# Reading a nanobody interface, one mutation at a time

The target is a HEPN AbiU2-like domain-containing protein from Gammaproteobacteria.

Target sequence: MRVADKILTDIEDSLLKAEASYQLWWGIKHHGITEHYGALNDLDYVDFFHASIPIYLQSIFICLSKVFDRAGDLSGIRALKRELTNIGQESISDQISSILERNVDQIKSIKGIRDQSVGHRKTSKTVDDIYSENPITPDEIKALIDDLKSVVELASKAFERQSNVLSTQRYLNATINLMVALKKT

Starting nanobody, numbered sequentially rather than by an antibody scheme: QWQLVESGGGLVQAGGSLRLSCTASGRSIKNDPIGWYRQTAGNEREWVAFIDFYNVTNYADSVKGRFTISRDNAKNTVYLQMNSLKPEDTAVYYCARLEFKFLDLIPTPYWGQGTPVTVSS

Folding the sequences together gives this model.
Amino acid sequence: MRVADKILTDIEDSLLKAEASYQLWWGIKHHGITEHYGALNDLDYVDFFHASIPIYLQSIFICLSKVFDRAGDLSGIRALKRELTNIGQESISDQISSILERNVDQIKSIKGIRDQSVGHRKTSKTVDDIYSENPITPDEIKALIDDLKSVVELASKAFERQSNVLSTQRYLNATINLMVALKKT
Amino acid sequence: QWQLVESGGGLVQAGGSLRLSCTASGRSIKNDPIGWYRQTAGNEREWVAFIDFYNVTNYADSVKGRFTISRDNAKNTVYLQMNSLKPEDTAVYYCARLEFKFLDLIPTPYWGQGTPVTVSS
Repeated sequence: MRVADKILTDIEDSLLKAEASYQLWWGIKHHGITEHYGALNDLDYVDFFHASIPIYLQSIFICLSKVFDRAGDLSGIRALKRELTNIGQESISDQISSILERNVDQIKSIKGIRDQSVGHRKTSKTVDDIYSENPITPDEIKALIDDLKSVVELASKAFERQSNVLSTQRYLNATINLMVALKKT
Repeated sequence: QWQLVESGGGLVQAGGSLRLSCTASGRSIKNDPIGWYRQTAGNEREWVAFIDFYNVTNYADSVKGRFTISRDNAKNTVYLQMNSLKPEDTAVYYCARLEFKFLDLIPTPYWGQGTPVTVSS
């Protein structure tokens, strides 16, 4: 197995987990808030939703931050660009750099949230403080995930490899179906 | 600076149809969450329909089966097709881009100017 194949497979795995976590988080938030369902506050279910929402949110940031790992032995975009250069694909490496440049602020925020969520101290820094210091919105995360899928597709073509980043809504659809079922109860 | 502009309102007889448009200028609204709202005199704006990041749609119970929200990203436009209109549907209709934040439960709306719809009996 080529080193590039391993790097791309690891990036694909991180993107799949990030997208699944985003769909689960969005499905609860979108359907529960816009539909005004009592299930989010029902004593039988409230602990499930209150625990699940922050867990899915943390998973989004952890999984996305792995794509931007800079260490030479880690599977990230830096390692991917190194492999593209090794096969003379500088044009594709430049296209990937352009995608990263338009997301530079979002990437910084994701890393900041990951670092402060994992290394959180007992000081006065709140969750609100972490997000205000590292601004990013759900639409920016969605756009970044889509851009990273494009990176994998570009690189996979250069390595004559089939990409595994096909769009799916299955986690979102399952979450919506659950919320609809709970509305009926 | 960017803005949303609603159009397509007007006078229609009960049972008729209208298609409202919400077009953005100065900003792409591709895949943005967009809601339609309506307001009658003396009342707060009432949610009507919503289309999200994934093009999943939801409707208020009062309009389900009669209204359809859709999106044309090439025209930077979201539509509200209103069929089987009733006098109770008479209102000023607003579209809004809905800004969701990770920690906030309620999105912040960025409103258009509104388009009046009158349904005569």

Every structure here is predicted, and every effect comes from a computed assessment of the interface, not from a measurement.

## 1. What does changing leucine 103 to asparagine do?

This mutation in the binder's CDR3 loop is predicted to improve binding, and the mutant becomes the current lead. The starting design has no reliable placement on the target, whereas Asn103 now hydrogen bonds to target Asp128 and rests against Tyr131. A small polar amide plausibly suits that acidic neighbor better than leucine does.

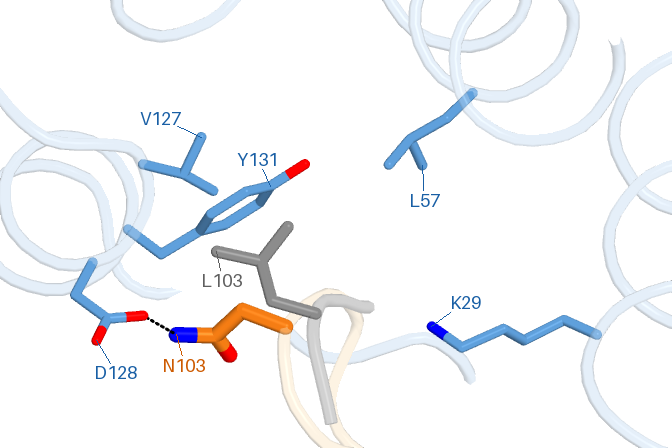
Leucine 103 (gray) to asparagine (orange), with target residues including Val127, Asp128 and Tyr131 in blue. These views use one predicted model apiece and draw its polar contacts as dashes; some don't hold up in repeat predictions, and the text doesn't count them.

## 2. How does tyrosine 54 to phenylalanine fare?

Predicted binding is sharply reduced, so tyrosine stays. In the current lead, this CDR2 residue lies against target Tyr22, Gln23, Lys142, Gln169 and Leu172, but the mutant cannot be placed with confidence. Only the hydroxyl is removed, which suggests that it matters in this partly polar patch, although no hydrogen bond to it is seen.

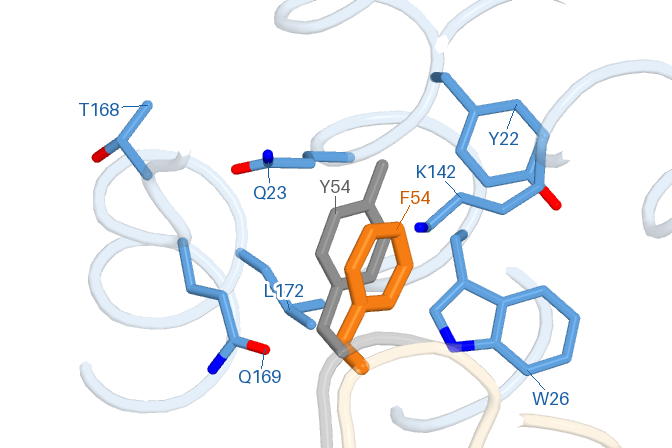
Tyrosine 54 to phenylalanine, beside target Tyr22, Gln23, Lys142, Gln169 and Leu172.

## 3. What follows from phenylalanine 100 to glutamate?

The calculation strongly disfavors it. Phe100, in the binder's CDR3, nestles against three target rings: Trp26, His30 and Pro138. With glutamate, no dependable binding arrangement emerges, probably because a charge is costly to bury against this largely nonpolar surface.

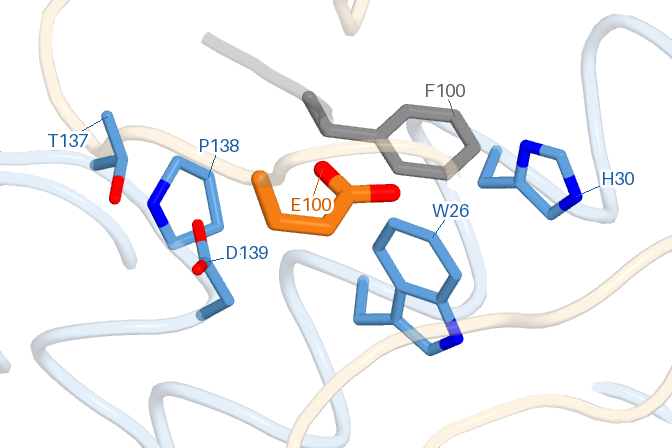
Phenylalanine 100 to glutamate, overlaid on the earlier design's pose near target Trp26, His30 and Pro138.

## 4. What about phenylalanine 102 to tryptophan?

This mutation is predicted to impair binding severely. Phe102 of CDR3 occupies a mostly hydrophobic pocket formed by target Trp25, Leu57, Phe61, Tyr131, Ile136, Thr137, Pro138 and Ile141. The mutant's position on the target is uncertain, and a likely reason is that the double ring is too large for the pocket.

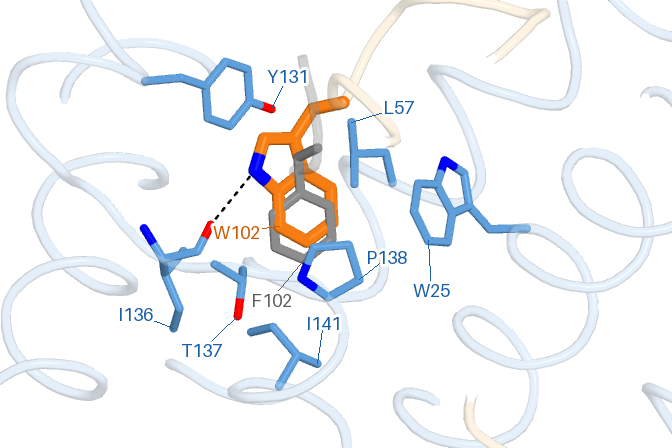
Phenylalanine 102 to tryptophan, among target Trp25, Leu57, Tyr131, Ile136 and Ile141.

## 5. How does the model respond to lysine 101 to tryptophan?

Predicted binding falls steeply. The binder's Lys101 only grazes target Pro138, yet its replacement leaves no convincing complex. The contacts do not explain this, though a bulky ring might disturb the stretch of CDR3 that presents Phe100 and Phe102.

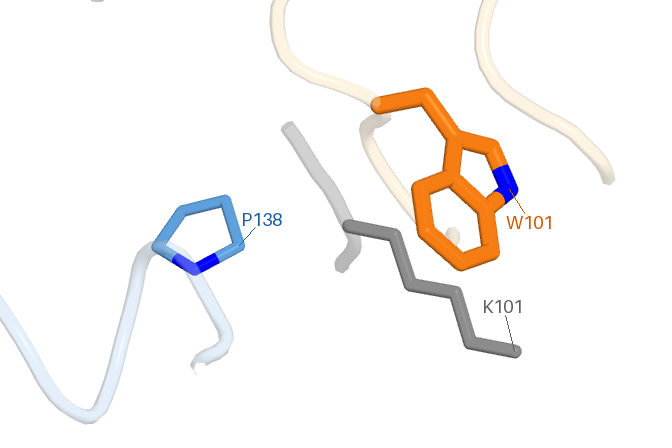
Lysine 101 to tryptophan, next to target Pro138.

## 6. What is the effect of phenylalanine 50 to histidine?

The mutant is disfavored by the calculation. Phe50, in CDR2, leans on target His30 in the current lead, and with histidine the docking becomes unreliable. The more polar ring may be a poorer packing partner here.

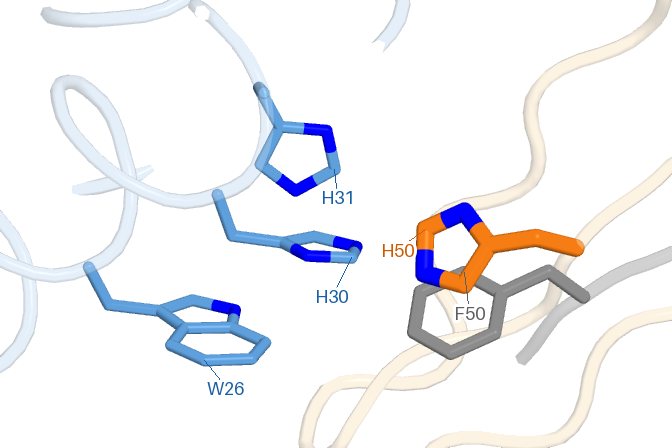
Phenylalanine 50 to histidine, with target Trp26, His30 and His31.

## 7. Where does asparagine 103 to tyrosine take the design?

Predicted binding is greatly reduced, and Asn103 is retained. Its hydrogen bond to target Asp128 and contact with Tyr131 give way to a complex too uncertain to interpret. Tyrosine can also donate a hydrogen bond, but its hydroxyl sits much farther from the backbone, so this position may need a side chain that is both short and polar.

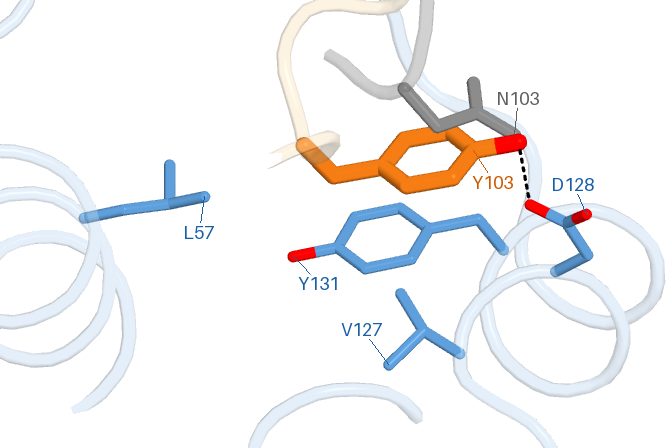
Asparagine 103 to tyrosine, near target Leu57, Val127, Asp128 and Tyr131.

## 8. What comes of leucine 105 to aspartate?

The calculation favors this CDR3 mutation, which joins Asn103 in the current lead. Leu105 lies against target Lys29 and Ile33, whereas Asp105 forms a salt bridge with Lys29. The backbone of binder Phe102 loses its hydrogen bond to that same lysine, but pairing the charges appears to be worth the trade.

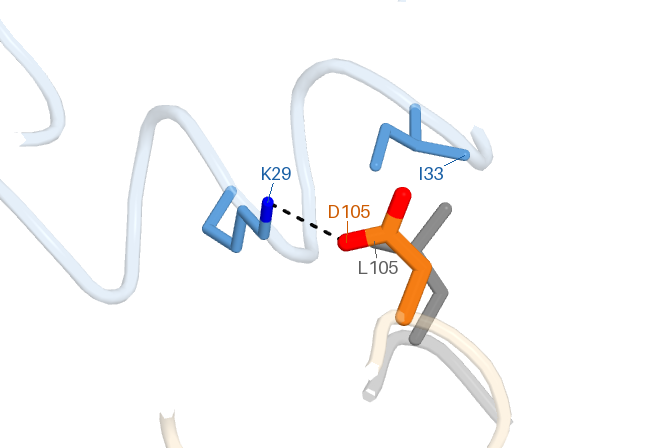
Leucine 105 to aspartate, beside target Lys29 and Ile33.

## 9. How does phenylalanine 100 to arginine compare?

It is predicted to impair binding badly. The binder's phenyl ring again starts out against target Trp26, His30 and Pro138, and the mutant has no trustworthy placement. Since both a positive and a negative side chain fare poorly, the likelier problem is the loss of nonpolar ring packing rather than the sign of the charge.

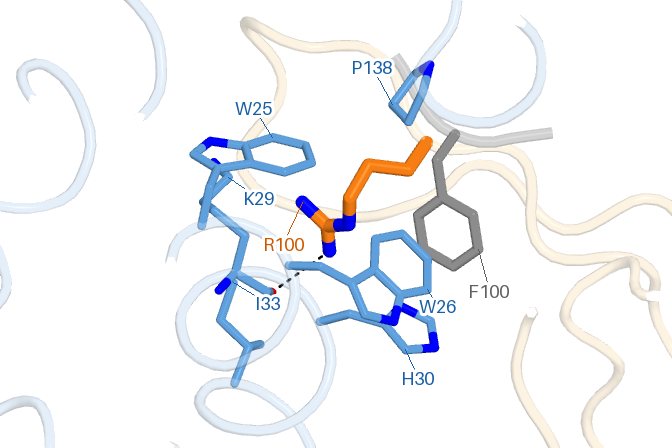
Phenylalanine 100 to arginine, with target Trp26, Lys29, His30 and Pro138.

## 10. What happens with tyrosine 54 to asparagine?

The mutant is heavily disfavored. Binder Tyr54 still covers the target patch around Tyr22 and Leu172, and its backbone now hydrogen bonds to Gln169. With asparagine, the model cannot settle on a complex. Polarity alone seems insufficient without the ring's reach and broad surface.

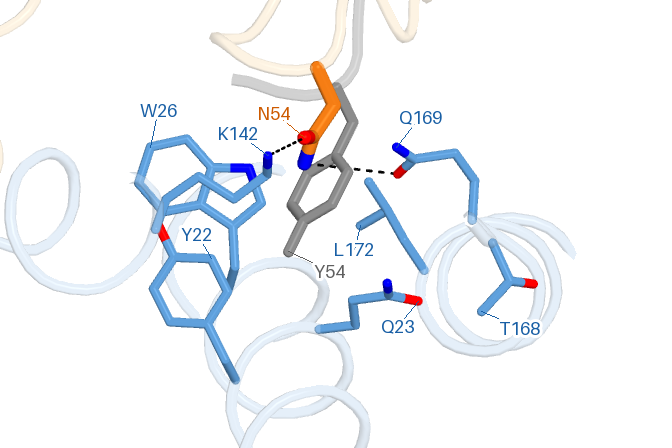
Tyrosine 54 to asparagine, near target Tyr22, Gln23, Gln169 and Leu172.

## 11. What does phenylalanine 53 to methionine change?

Predicted binding is improved, and Met53 is carried forward in CDR2. Phe53 touches target Tyr22, Trp26, Pro138, Asp139 and Lys142, while methionine keeps only Trp26 and Lys142.

The gains appear elsewhere: binder Asn31 now touches and hydrogen bonds to target Lys142, and binder Pro33 meets target Trp26. A slimmer, flexible side chain may let the neighboring loop settle closer.

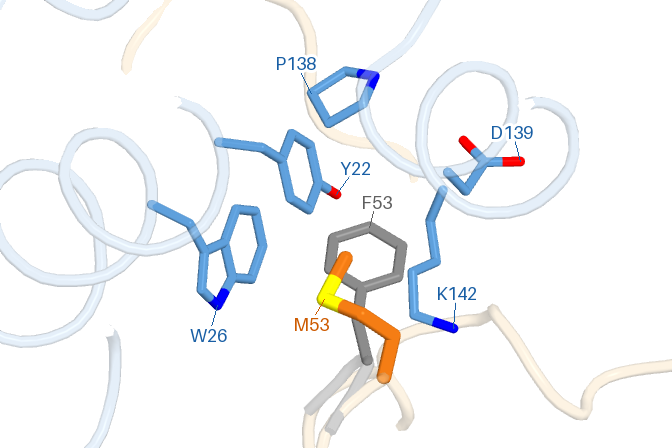
Phenylalanine 53 to methionine, among target Tyr22, Trp26, Pro138, Asp139 and Lys142.

## 12. How does asparagine 58 to tyrosine turn out?

Predicted binding is reduced, so the current lead stands. Asn58 of CDR2 hydrogen bonds to target His31 and touches Glu35. Tyrosine preserves both interactions and adds packing against His30 and His31.

Binder Phe50, Met53 and Tyr54 also gain contacts, but binder Asp52 loses its hydrogen bond to target His31, Val56 parts from that histidine, and Pro33 parts from target Trp26. The larger ring may unsettle an arrangement worth more than the added packing.

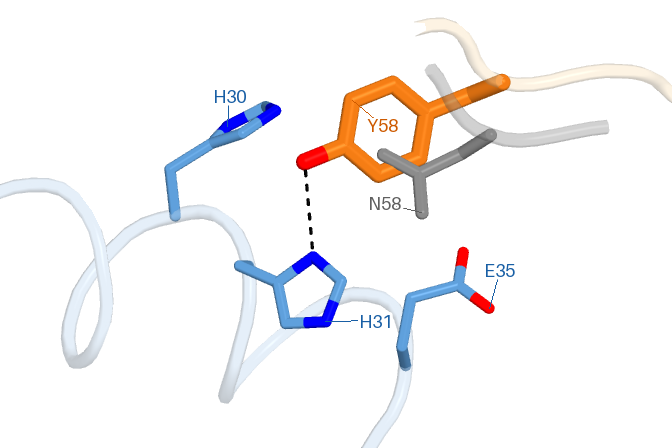
Asparagine 58 to tyrosine, with target His30, His31 and Glu35.

## 13. What results from asparagine 31 to tyrosine?

This CDR1 mutation is predicted to improve binding and enters the current lead. Asn31 engages only target Lys142. Tyrosine gives up that hydrogen bond but lies along the target helix at Lys142, Ala143 and Asp146, forming a new one to Asp146.

Binder Met53 also picks up target Pro138 and Asp139. Together, these gains seem to outweigh the loss of binder Pro33's contact with target Trp26 and of the backbone hydrogen bond from binder Tyr54 to target Gln169.

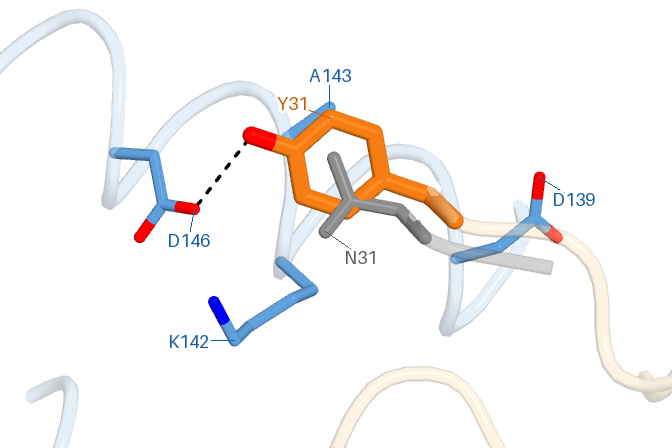
Asparagine 31 to tyrosine, alongside target Asp139, Lys142, Ala143 and Asp146.

## 14. What does the calculation make of methionine 53 to isoleucine?

It strongly disfavors the mutant. Met53 spans target Trp26, Pro138, Asp139 and Lys142, whereas isoleucine reaches only Tyr22 and Lys142. Although binder Tyr54 gains target Trp26, binder Asn58 loses its hydrogen bond to target His31, and binder Phe100 separates from target Pro138. Isoleucine branches close to the backbone and probably cannot adapt to this surface as methionine does.

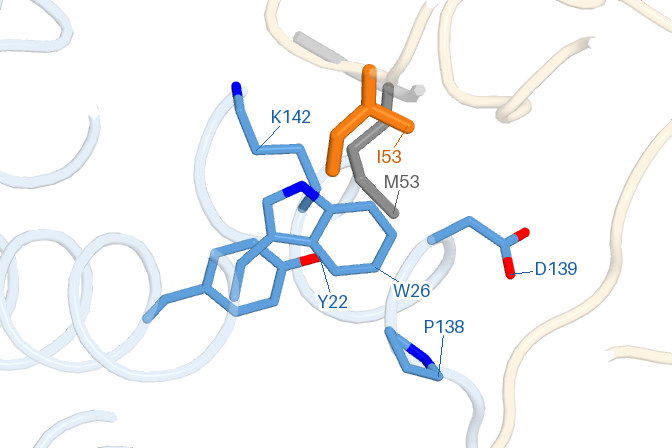
Methionine 53 to isoleucine, near target Tyr22, Trp26, Pro138, Asp139 and Lys142.

## 15. How does tyrosine 31 to alanine play out?

Predicted binding drops markedly. The binder gives up its packing along the target helix and its hydrogen bond to Asp146, leaving a methyl group that just brushes Asp139. Binder Met53 also loses target Pro138 and Asp139.

The binder's Pro33 contact and Tyr54 backbone hydrogen bond return, and its Arg97 forms a salt bridge with target Asp139. These apparently cannot make up for the tyrosine.

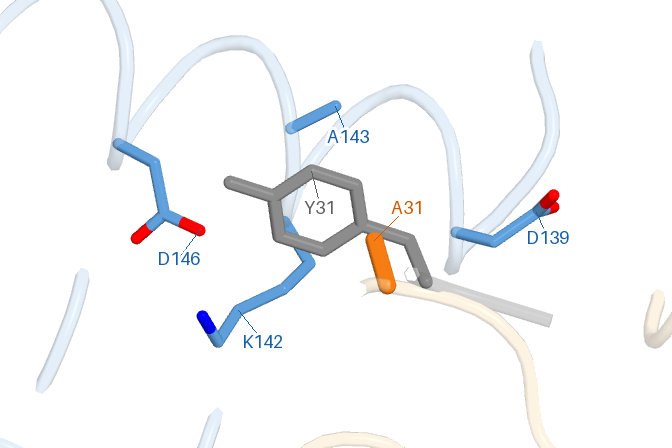
Tyrosine 31 to alanine, with target Asp139, Lys142, Ala143 and Asp146.

## 16. What about phenylalanine 50 to tyrosine?

The mutation is predicted to impair binding. In the current lead, Phe50 rests on target His31, while tyrosine instead contacts and hydrogen bonds to His30. Binder Pro33 and Tyr54 gain interactions, but Met53 loses target Pro138, Asp139 and Lys142. The new hydrogen bond may come at the price of a poorer fit elsewhere.

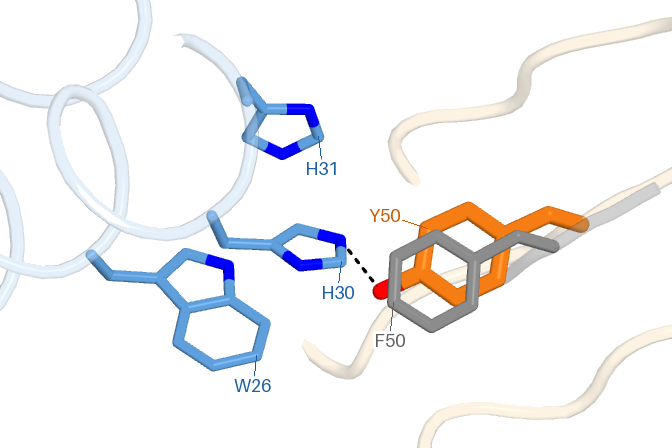
Phenylalanine 50 to tyrosine, beside target Trp26, His30 and His31.

## 17. What is the outcome of tyrosine 54 to glutamate?

Predicted binding is much reduced. Binder Tyr54 contacts target Tyr22, Gln23, Lys142, Gln169 and Leu172, and glutamate yields no credible complex, despite the chance to pair with the lysine. Taken with the phenylalanine and asparagine mutants, this suggests that the site needs the ring and hydroxyl together.

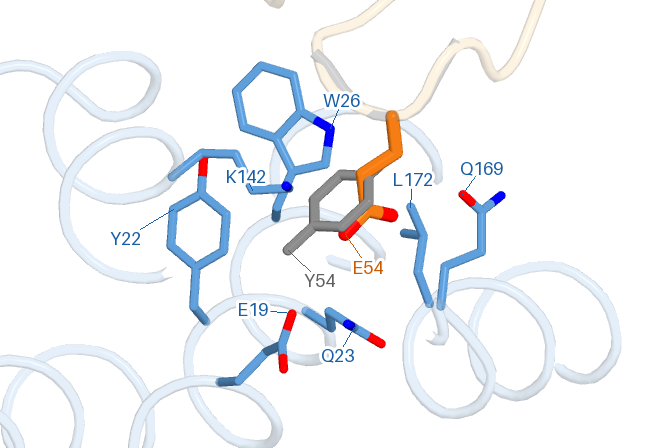
Tyrosine 54 to glutamate, overlaid on the earlier design's pose near target Glu19, Tyr22, Gln23 and Lys142.

## 18. How does phenylalanine 102 to tyrosine fare?

The calculation disfavors it, and Phe102 stays. Tyrosine keeps the same pocket contacts and adds hydrogen bonds to the backbone of target Ile136 and Thr137, while binder Arg97 gains a salt bridge with target Asp139. The contacts alone do not account for the result. Burying the hydroxyl may cost more in lost hydration than those bonds repay.

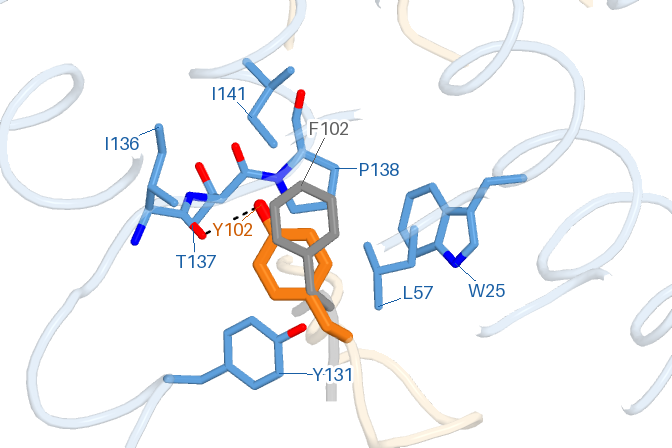
Phenylalanine 102 to tyrosine, among target Trp25, Tyr131, Ile136, Thr137 and Ile141.

## What this target wants from a binder

The best design of the series combines leucine 103 to asparagine, leucine 105 to aspartate, phenylalanine 53 to methionine and asparagine 31 to tyrosine. Its predicted binding is far better than that of the start, and its interface is modelled with confidence.

Its sequence: QWQLVESGGGLVQAGGSLRLSCTASGRSIKYDPIGWYRQTAGNEREWVAFIDMYNVTNYADSVKGRFTISRDNAKNTVYLQMNSLKPEDTAVYYCARLEFKFNDDIPTPYWGQGTPVTVSS

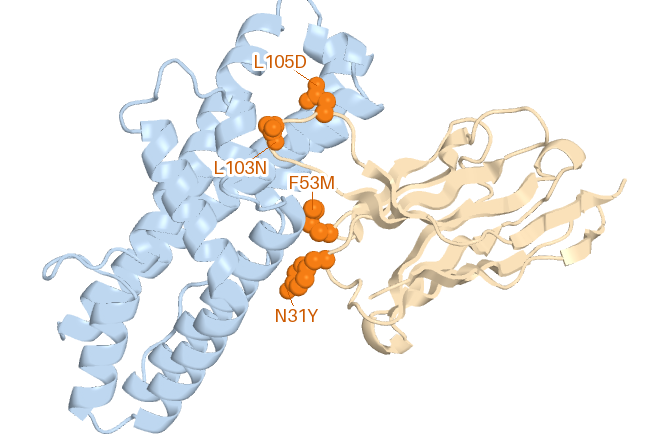
The whole final complex, with the target in pale blue, the binder in pale orange and the side chains that differ from the start as orange spheres.

In the binder's CDR3, the predictions favor two nonpolar rings: Phe102 in the target pocket around Trp25, Leu57 and Ile141, and Phe100 against target Trp26, His30 and Pro138. Beside them, they favor short polar partners for the target's charges, with Asn103 meeting Asp128 and Asp105 meeting Lys29.

In the other loops, they favor tyrosine at 31, reaching target Asp146, and at 54, covering the patch around target Tyr22 and Gln169. Flexible methionine is preferred at 53, and phenylalanine at 50. Compact Asn58 shares target His31 with binder Asp52, whose own contribution is untested.

The calculations argue against charge at binder position 100, a larger or more polar ring at 102, and branching near the backbone at 53. They also discourage bulky rings at 58, 101 and 103, more polar rings at 50, and trimming either tyrosine at 31 or 54. Extra contacts can accompany reduced predicted binding, so each side chain is best judged by its effect on the whole interface.